# Binder substitutions against a Streptomycetaceae acyl-ACP desaturase

The target is an acyl-ACP desaturase from Streptomycetaceae, with this sequence: MRKDQENQLQEVFDTYALTWGPVQWRSRVAAVRRTGNDTFASMLYALAAVETDSALMRRKVHAIRGDRANALAQFNILWLAEEAEHGYALRAAASALGAPRKPSAVRRNTRHIRALVTWPTLYAAGLLMPHIQAMYCVLGAMQEYIALTTYRRIGELVGDPALDDLLKAIARQESHHMKFYRNCALILLEEPGARGTARLTMPTLWRPPGIDLLGLDRWLDVFGPLLRDPVYADRLARADAVLGDLIEDHSVTPMTSFLAKAGPRLHAAADTVPAPAGSTAVRLPLVGAADRSVGGRRR

The starting minibinder is: MKKKEKKKKKKRKKFKSLFNEFLAEKEKYAEKIIDYLDDDDDDDDDDDDDDEEREAFEKELDKQWRRQDRIFKKLVNLVIDAE

Backbone model:
Amino acid sequence: MRKDQENQLQEVFDTYALTWGPVQWRSRVAAVRRTGNDTFASMLYALAAVETDSALMRRKVHAIRGDRANALAQFNILWLAEEAEHGYALRAAASALGAPRKPSAVRRNTRHIRALVTWPTLYAAGLLMPHIQAMYCVLGAMQEYIALTTYRRIGELVGDPALDDLLKAIARQESHHMKFYRNCALILLEEPGARGTARLTMPTLWRPPGIDLLGLDRWLDVFGPLLRDPVYADRLARADAVLGDLIEDHSVTPMTSFLAKAGPRLHAAADTVPAPAGSTAVRLPLVGAADRSVGGRRR
Amino acid sequence: MKKKEKKKKKKRKKFKSLFNEFLAEKEKYAEKIIDYLDDDDDDDDDDDDDDEEREAFEKELDKQWRRQDRIFKKLVNLVIDAE
Repeated sequence: MRKDQENQLQEVFDTYALTWGPVQWRSRVAAVRRTGNDTFASMLYALAAVETDSALMRRKVHAIRGDRANALAQFNILWLAEEAEHGYALRAAASALGAPRKPSAVRRNTRHIRALVTWPTLYAAGLLMPHIQAMYCVLGAMQEYIALTTYRRIGELVGDPALDDLLKAIARQESHHMKFYRNCALILLEEPGARGTARLTMPTLWRPPGIDLLGLDRWLDVFGPLLRDPVYADRLARADAVLGDLIEDHSVTPMTSFLAKAGPRLHAAADTVPAPAGSTAVRLPLVGAADRSVGGRRR
Repeated sequence: MKKKEKKKKKKRKKFKSLFNEFLAEKEKYAEKIIDYLDDDDDDDDDDDDDDEEREAFEKELDKQWRRQDRIFKKLVNLVIDAE
């Protein structure tokens, strides 16, 4: 029973481990055109910070229940290396676009202090919360889906083939992470009461990736142009289906709920980018367009 | 027959040992990147002039990546030979 479950998790990890491959970020970054596009550079700098913070937090906190399921501990090691590389590659890509690097809103000392507070809390949660490994994998599947969806859409919109290729390579790795988490969650959610626990806790436990690091205001500032794109918003809302399929309850829709709450702020910010005549779809500014026309979008 | 099973068991032990080495190298690689990114974020000196440090760092990462790649290729070869 528990031995069978651990063997099943190990098979999932063994399949994942064989999909390892390089992002080839050095050659792809070298081919990025220096356009000075501040909108996409700001997104990439923010995503690099999110990837770096995630790696720092995971390094310090080491999955509390991961050593009981060897597969999760092994995955975390490979995951950590890939996420750290994503952080570096995204920062390098943002720099290659030629927009000035903006100061981090979160200082190094704050990140280390957050990790120190979080580590004992996660350890205690691992001792007290039933099915913590299942919850971890459910959250992981959602977050990796959001990540892969985000990278793919930025690549589609940015108008730079080298950057599109880089983001597709990163998204492919995130897709492998998502499959690992989803397949592990399916196994772990077979434990009696696990799906019930997930239904009760996921509306509270889930938060949009990067929002705790950046804060809501900065998060909306940086990602607002992408969030106003209807193709991206539609794809992003499908994260709720990832959750609903796993917990067998499609009434639990934290992503859709968050987007509805953010809507007033998103619409207010939309005034900062004039739409070209006849434009009906994308609210993102044209590359190099007059982002100085309304000061509010600078926030 | 007994020799065949002993050879299979030896291959499994070799794969496991090599895979643990792969994981250790991945951990070292991750730690190096994270430390660099963490230090760079707190630099108040606006050191756009640190291209030499960046290039030296990237050359070191390339060395570590190549070590990982060599181990991974050995792992893949063990899987192919077992099939």

Every structure and binding outcome here comes from prediction, and none has been measured.

## The first helix along target Trp20, Leu78 and Ala84

For the variant with binder substitutions Lys26Trp and Asp69Ile, we'd expect much weaker binding than the starting design's. Lys26 lies in the binder's first helix against target Trp20, Leu78 and Ala81, while Asp69, in the second, only grazes Trp20. The variant cannot be placed reliably on the target. An indole may be too bulky at 26, though either change could be responsible.

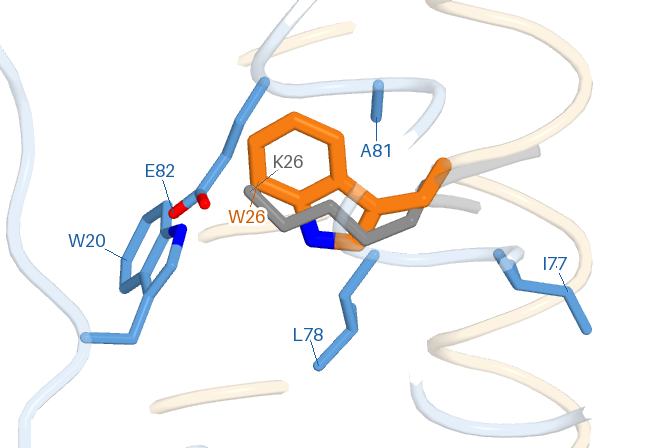
Lys26Trp near target Trp20, Leu78 and Ala81, with the old side chain gray, the new one orange and target residues blue. Dashes in these pictures mark polar contacts in a single prediction; the text counts only contacts that most of the models share.

Applied to the starting binder, Lys26Tyr with Ile34Val is predicted to be highly detrimental, and no dependable complex emerges. Another ring replaces the flexible lysine, and valine shortens a side chain that rested on target Ala55, Arg59 and Ala84. Crowding at one site or lost packing at the other is plausible.

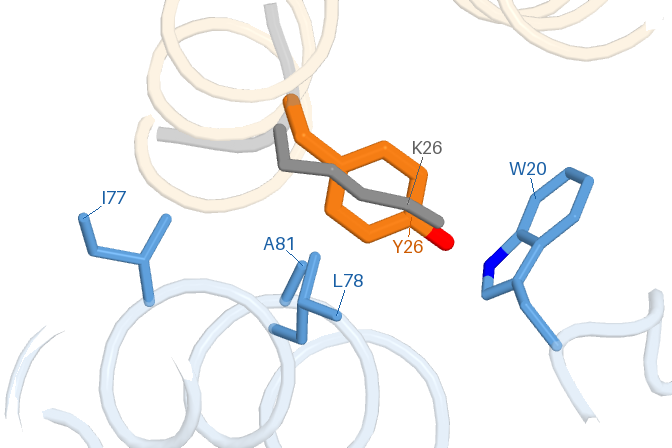
Lys26Tyr laid onto the earlier pose, near target Trp20, Leu78 and Ala81.

Relative to the start, Lys26Ser with Ala30His makes the modelled interaction far weaker. Serine no longer reaches target Trp20 and only brushes Ile77, Leu78 and Ala81, suggesting that lysine's long hydrocarbon stem is useful packing material. His30 keeps alanine's contacts with target Leu80 and Ala81, but binder Ile34 loses Ala55 and Arg59, and binder Asp35 loses its salt bridge to Arg59.

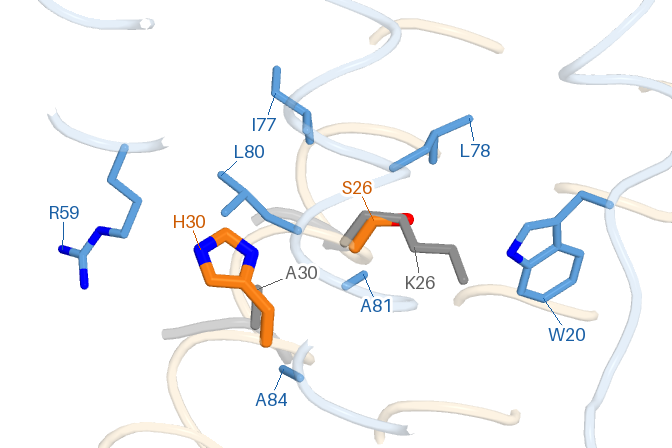
Lys26Ser and Ala30His, with target Trp20, Arg59, Leu78, Leu80 and Ala81.

If the binder takes on Phe22Val and Ile33Lys, its complex is predicted to form much less readily. Phe22 covered target Trp20 and Leu78, and Ile33 sat against Ala84 and Glu85. With no trustworthy pose to inspect, I can only infer that shrinking one hydrophobic contact while charging another costs too much.

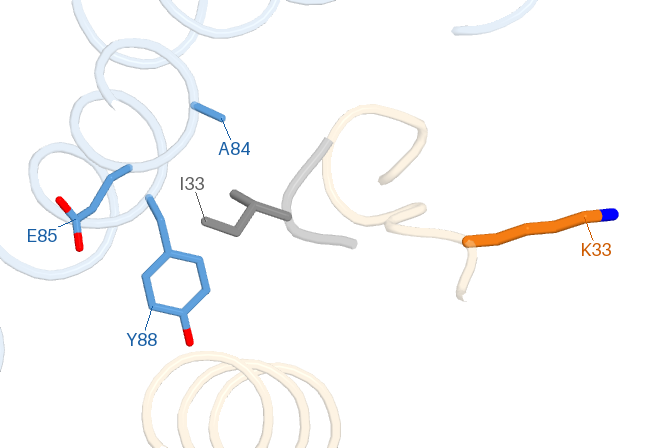
Ile33Lys laid onto the earlier pose, beside target Ala84, Glu85 and Tyr88.

## The second helix at target Arg26 and Tyr88

For the Arg54Gly and Glu58His variant, predicted affinity falls steeply, and its position on the target is uncertain. Binder Arg54 had hardly any contact with target Tyr88, whereas Glu58 lay against Trp25 and Tyr88, hydrogen-bonded to Tyr88 and formed a salt bridge with Arg26. Histidine gives up that charge pairing, and glycine may destabilize the helix.

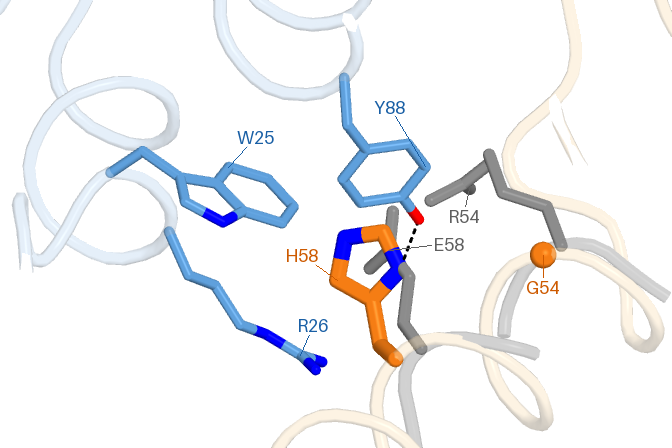
Arg54Gly and Glu58His, with target Trp25, Arg26 and Tyr88.

## The first helix near target Gln74 and Arg59

For Leu23Phe with Lys26Ile, we'd expect much weaker binding than that of the working design, still the starting sequence. Binder Leu23 nestled against target Gln74, Ile77 and Leu78, one turn from Lys26. No convincing pose is found, so the enlarged side chain at 23 and the shorter, branched one at 26 cannot be judged separately.

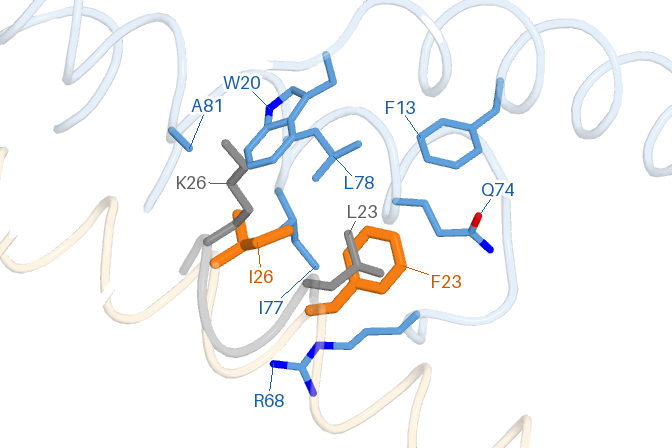
Leu23Phe and Lys26Ile, with target Trp20, Gln74, Ile77, Leu78 and Ala81.

Ala30His combined with Glu31Asn is predicted to be strongly detrimental to binding. His30 retains target Leu80 and Ala81 and adds a hydrogen bond to the Leu80 backbone, but neutral Asn31 abandons the salt bridge with Arg59. Farther along, binder Asp38 loses its hydrogen bond to target His112. The lost charge pair may matter, although both His30 variants have fared badly, so bulk at 30 is also suspect.

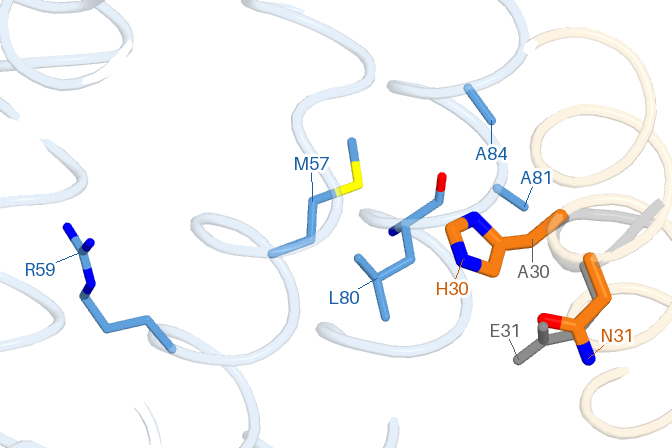
Ala30His and Glu31Asn, with target Arg59, Leu80 and Ala81.

Relative to the working design, Phe19Leu with Leu23Phe makes the predicted interaction stronger. Leu19 lets go of target Phe13 and Ala17, while Phe23 keeps Gln74, Ile77 and Leu78 and extends to Phe13 and Arg68. Binder Asn20 also gains a hydrogen bond to Arg68. The new ring seems to take over some of the old one's work, and its success here casts suspicion on Lys26Ile in the earlier pairing. Both substitutions enter the working design.

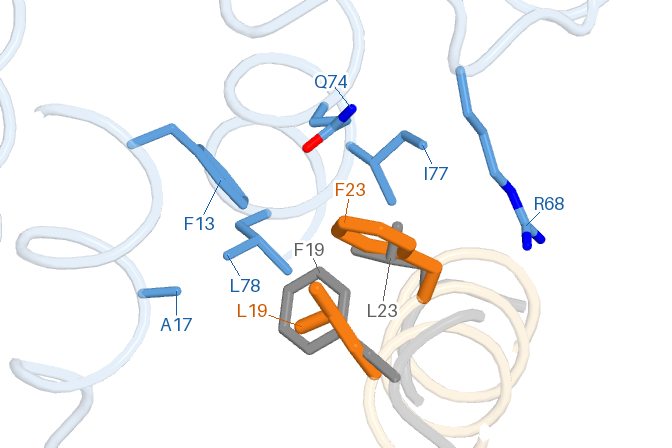
Phe19Leu and Leu23Phe, with target Phe13, Ala17, Arg68, Gln74, Ile77 and Leu78.

## Both helices around target Trp20 and Tyr88

With Glu58Leu and Phe72His, the complex is expected to form about as readily as the working design's. Leu58 gives up the salt bridge and hydrogen bond but lies against target Trp25, Arg26 and Tyr88. His72 stays on Trp20 and trades packing against Leu18 for hydrogen bonds to the backbone of Ala17 and Leu18. Charge at 58 thus looks dispensable in this setting, unless His72 compensates. Neither substitution is kept.

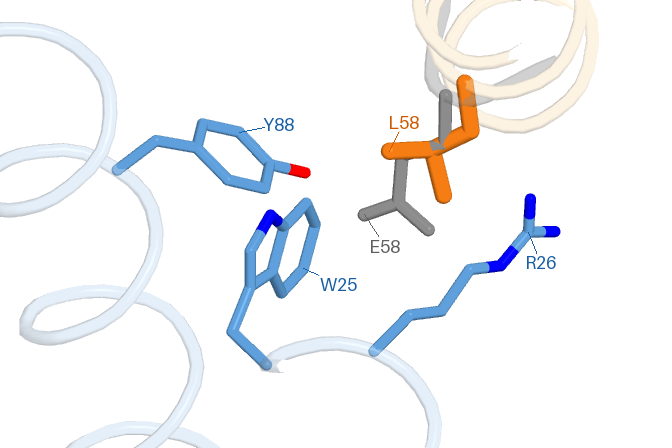
Glu58Leu, with target Trp25, Arg26 and Tyr88.

For the Lys26Arg and Asp43Glu variant, computed affinity falls. Binder Arg26 touches the same target residues as lysine, and loop position 43 makes no lasting contact either way. Elsewhere, binder Asn20 and Phe23 lose target Arg68, and Glu31 loses its salt bridge to Arg59. The broader guanidinium group may nudge the helix, but the local contacts do not explain the decline.

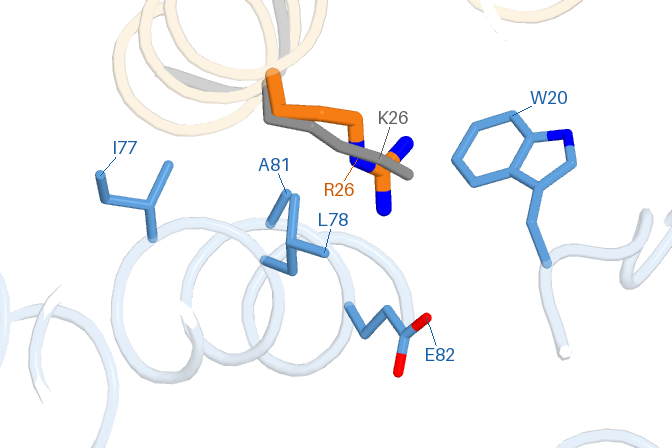
Lys26Arg, with target Trp20, Leu78, Ala81 and Glu82.

For Lys26Ile with Asp38Ser, we'd expect binding far weaker than the working design's. Ile26 keeps target Trp20 and Leu78 but exchanges Ala81 for Ile77, while binder Phe22 slips off Leu78. Asp38 formed salt bridges with target Arg108 and Arg111 and a hydrogen bond with His112; serine loses these and merely skims Thr52 and Leu56. Disturbed packing and lost charge pairing could both contribute.

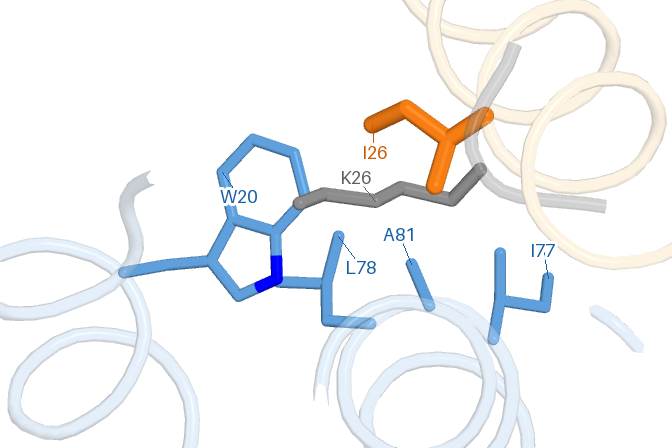
Lys26Ile, with target Trp20, Ile77, Leu78 and Ala81.

Applied to the working design, Leu37Phe with Glu58Leu is predicted to be very harmful, leaving no reliable binding arrangement. Binder Leu37 fitted against target Thr52 and Tyr88, and Glu58 also engaged Tyr88. Since Leu58 was tolerated alongside His72, the larger ring at 37 is the likelier problem, though changing two neighbours of Tyr88 at once may matter too.

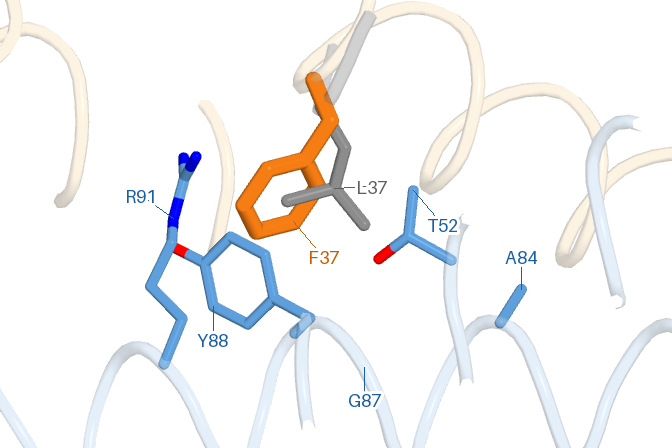
Leu37Phe laid onto the earlier pose, near target Thr52, Ala84 and Tyr88.

## The first helix from target Gln74 to Thr52

Relative to the working design, Phe23Lys with Ile34Leu strengthens the modelled interaction. Lys23 relinquishes target Phe13, Arg68 and Leu78, but rests on Gln74 and Ile77 and hydrogen-bonds to Gln74. Binder Leu19 now meets Phe13, and Phe15 meets target Asp14. Leu34 touches the same Ala55, Leu56, Arg59, Leu80 and Ala84 that isoleucine did in the working design. Leucine's greater helix preference may help, as may the new hydrogen bond, but the credit cannot be divided. Both are carried forward.

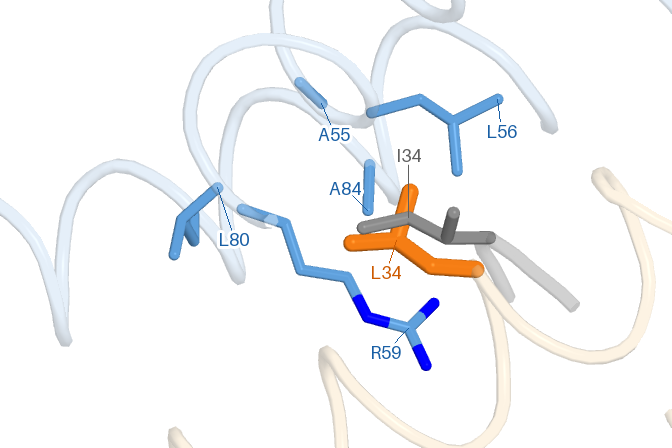
Ile34Leu, with target Ala55, Leu56, Arg59, Leu80 and Ala84.

If this updated binder receives Leu37Phe and Glu58Leu, its complex is predicted to form far less readily. Leu37 and Glu58 still held their contacts around target Tyr88, and replacing them again leaves the pose unresolved. The changes at 23 and 34 evidently do not rescue this pair.

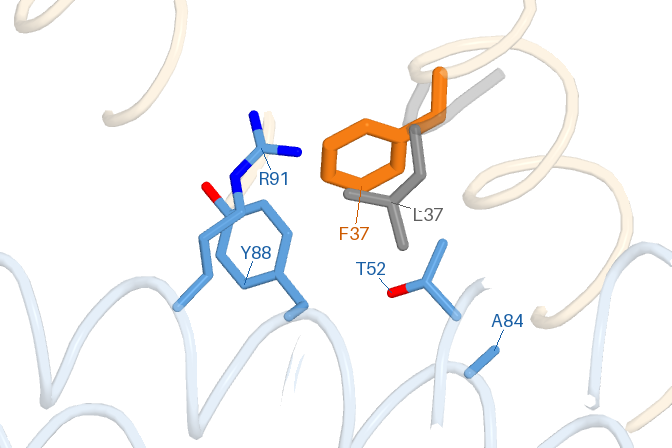
Leu37Phe laid onto the earlier pose, with target Thr52, Tyr88 and Arg91.

For the Lys23Phe and Lys26Asp variant, predicted affinity drops sharply, with no credible complex. Phenylalanine cannot make lysine's hydrogen bond to target Gln74, but it was accommodated at 23 before, so Asp26 is the stronger suspect. A short carboxylate is a poor replacement for lysine's stem against target Trp20, Leu78 and Ala81, and nearby Glu82 could repel it.

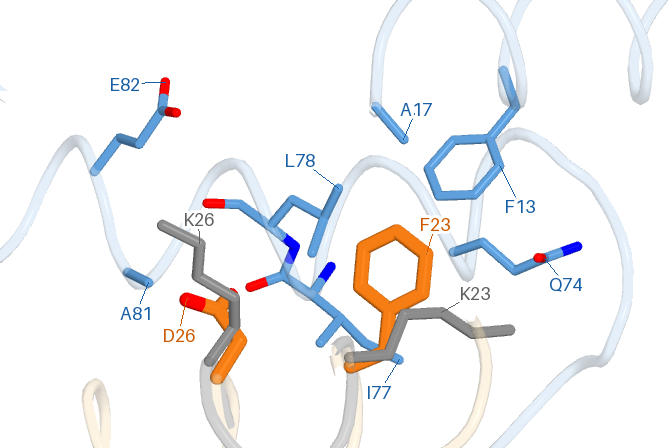
Lys23Phe and Lys26Asp laid onto the earlier pose, with target Gln74, Leu78, Ala81 and Glu82.

## What the target wants

The best design carries Phe19Leu, Leu23Lys and Ile34Leu relative to the start. It is predicted to bind far better, with a confidently modelled interface.

Its sequence is: MKKKEKKKKKKRKKFKSLLNEFKAEKEKYAEKILDYLDDDDDDDDDDDDDDEEREAFEKELDKQWRRQDRIFKKLVNLVIDAE

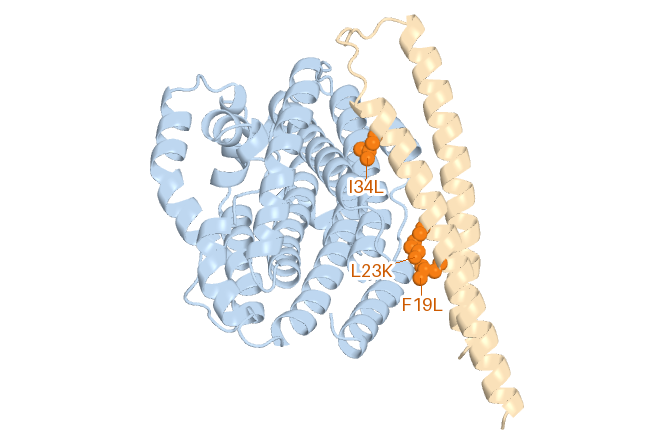
The final complex, with the target pale blue, the binder pale orange and side chains that differ from the start as orange spheres.

The predictions favor a first helix that lays mostly nonpolar surface along the target: binder Phe22 on Trp20 and Leu78, a small Ala30 on Leu80 and Ala81, Ile33 and Leu34 around Ala84, and Leu37 against Thr52 and Tyr88. At binder position 26 they favor lysine, probably for its long, slender stem, as every variant replacing it fared worse, even with arginine. Position 23 is more permissive, with lysine reaching target Gln74 in the best design and leucine accompanying it at 19.

Acidic side chains suit the target's arginines, with binder Glu31 and Asp35 facing Arg59, Asp38 facing Arg111, and Glu55, Glu58 and Asp62 facing Arg26, although leucine can be tolerated at 58. Binder Trp65 and Phe72 add aromatic cover around target Trp20.

The predictions argue against replacing Lys26, adding bulk at 30 or 37, shrinking Phe22, charging position 33, or neutralizing 31 or 38. Each warning rests on paired substitutions, so the share belonging to any single position remains an inference.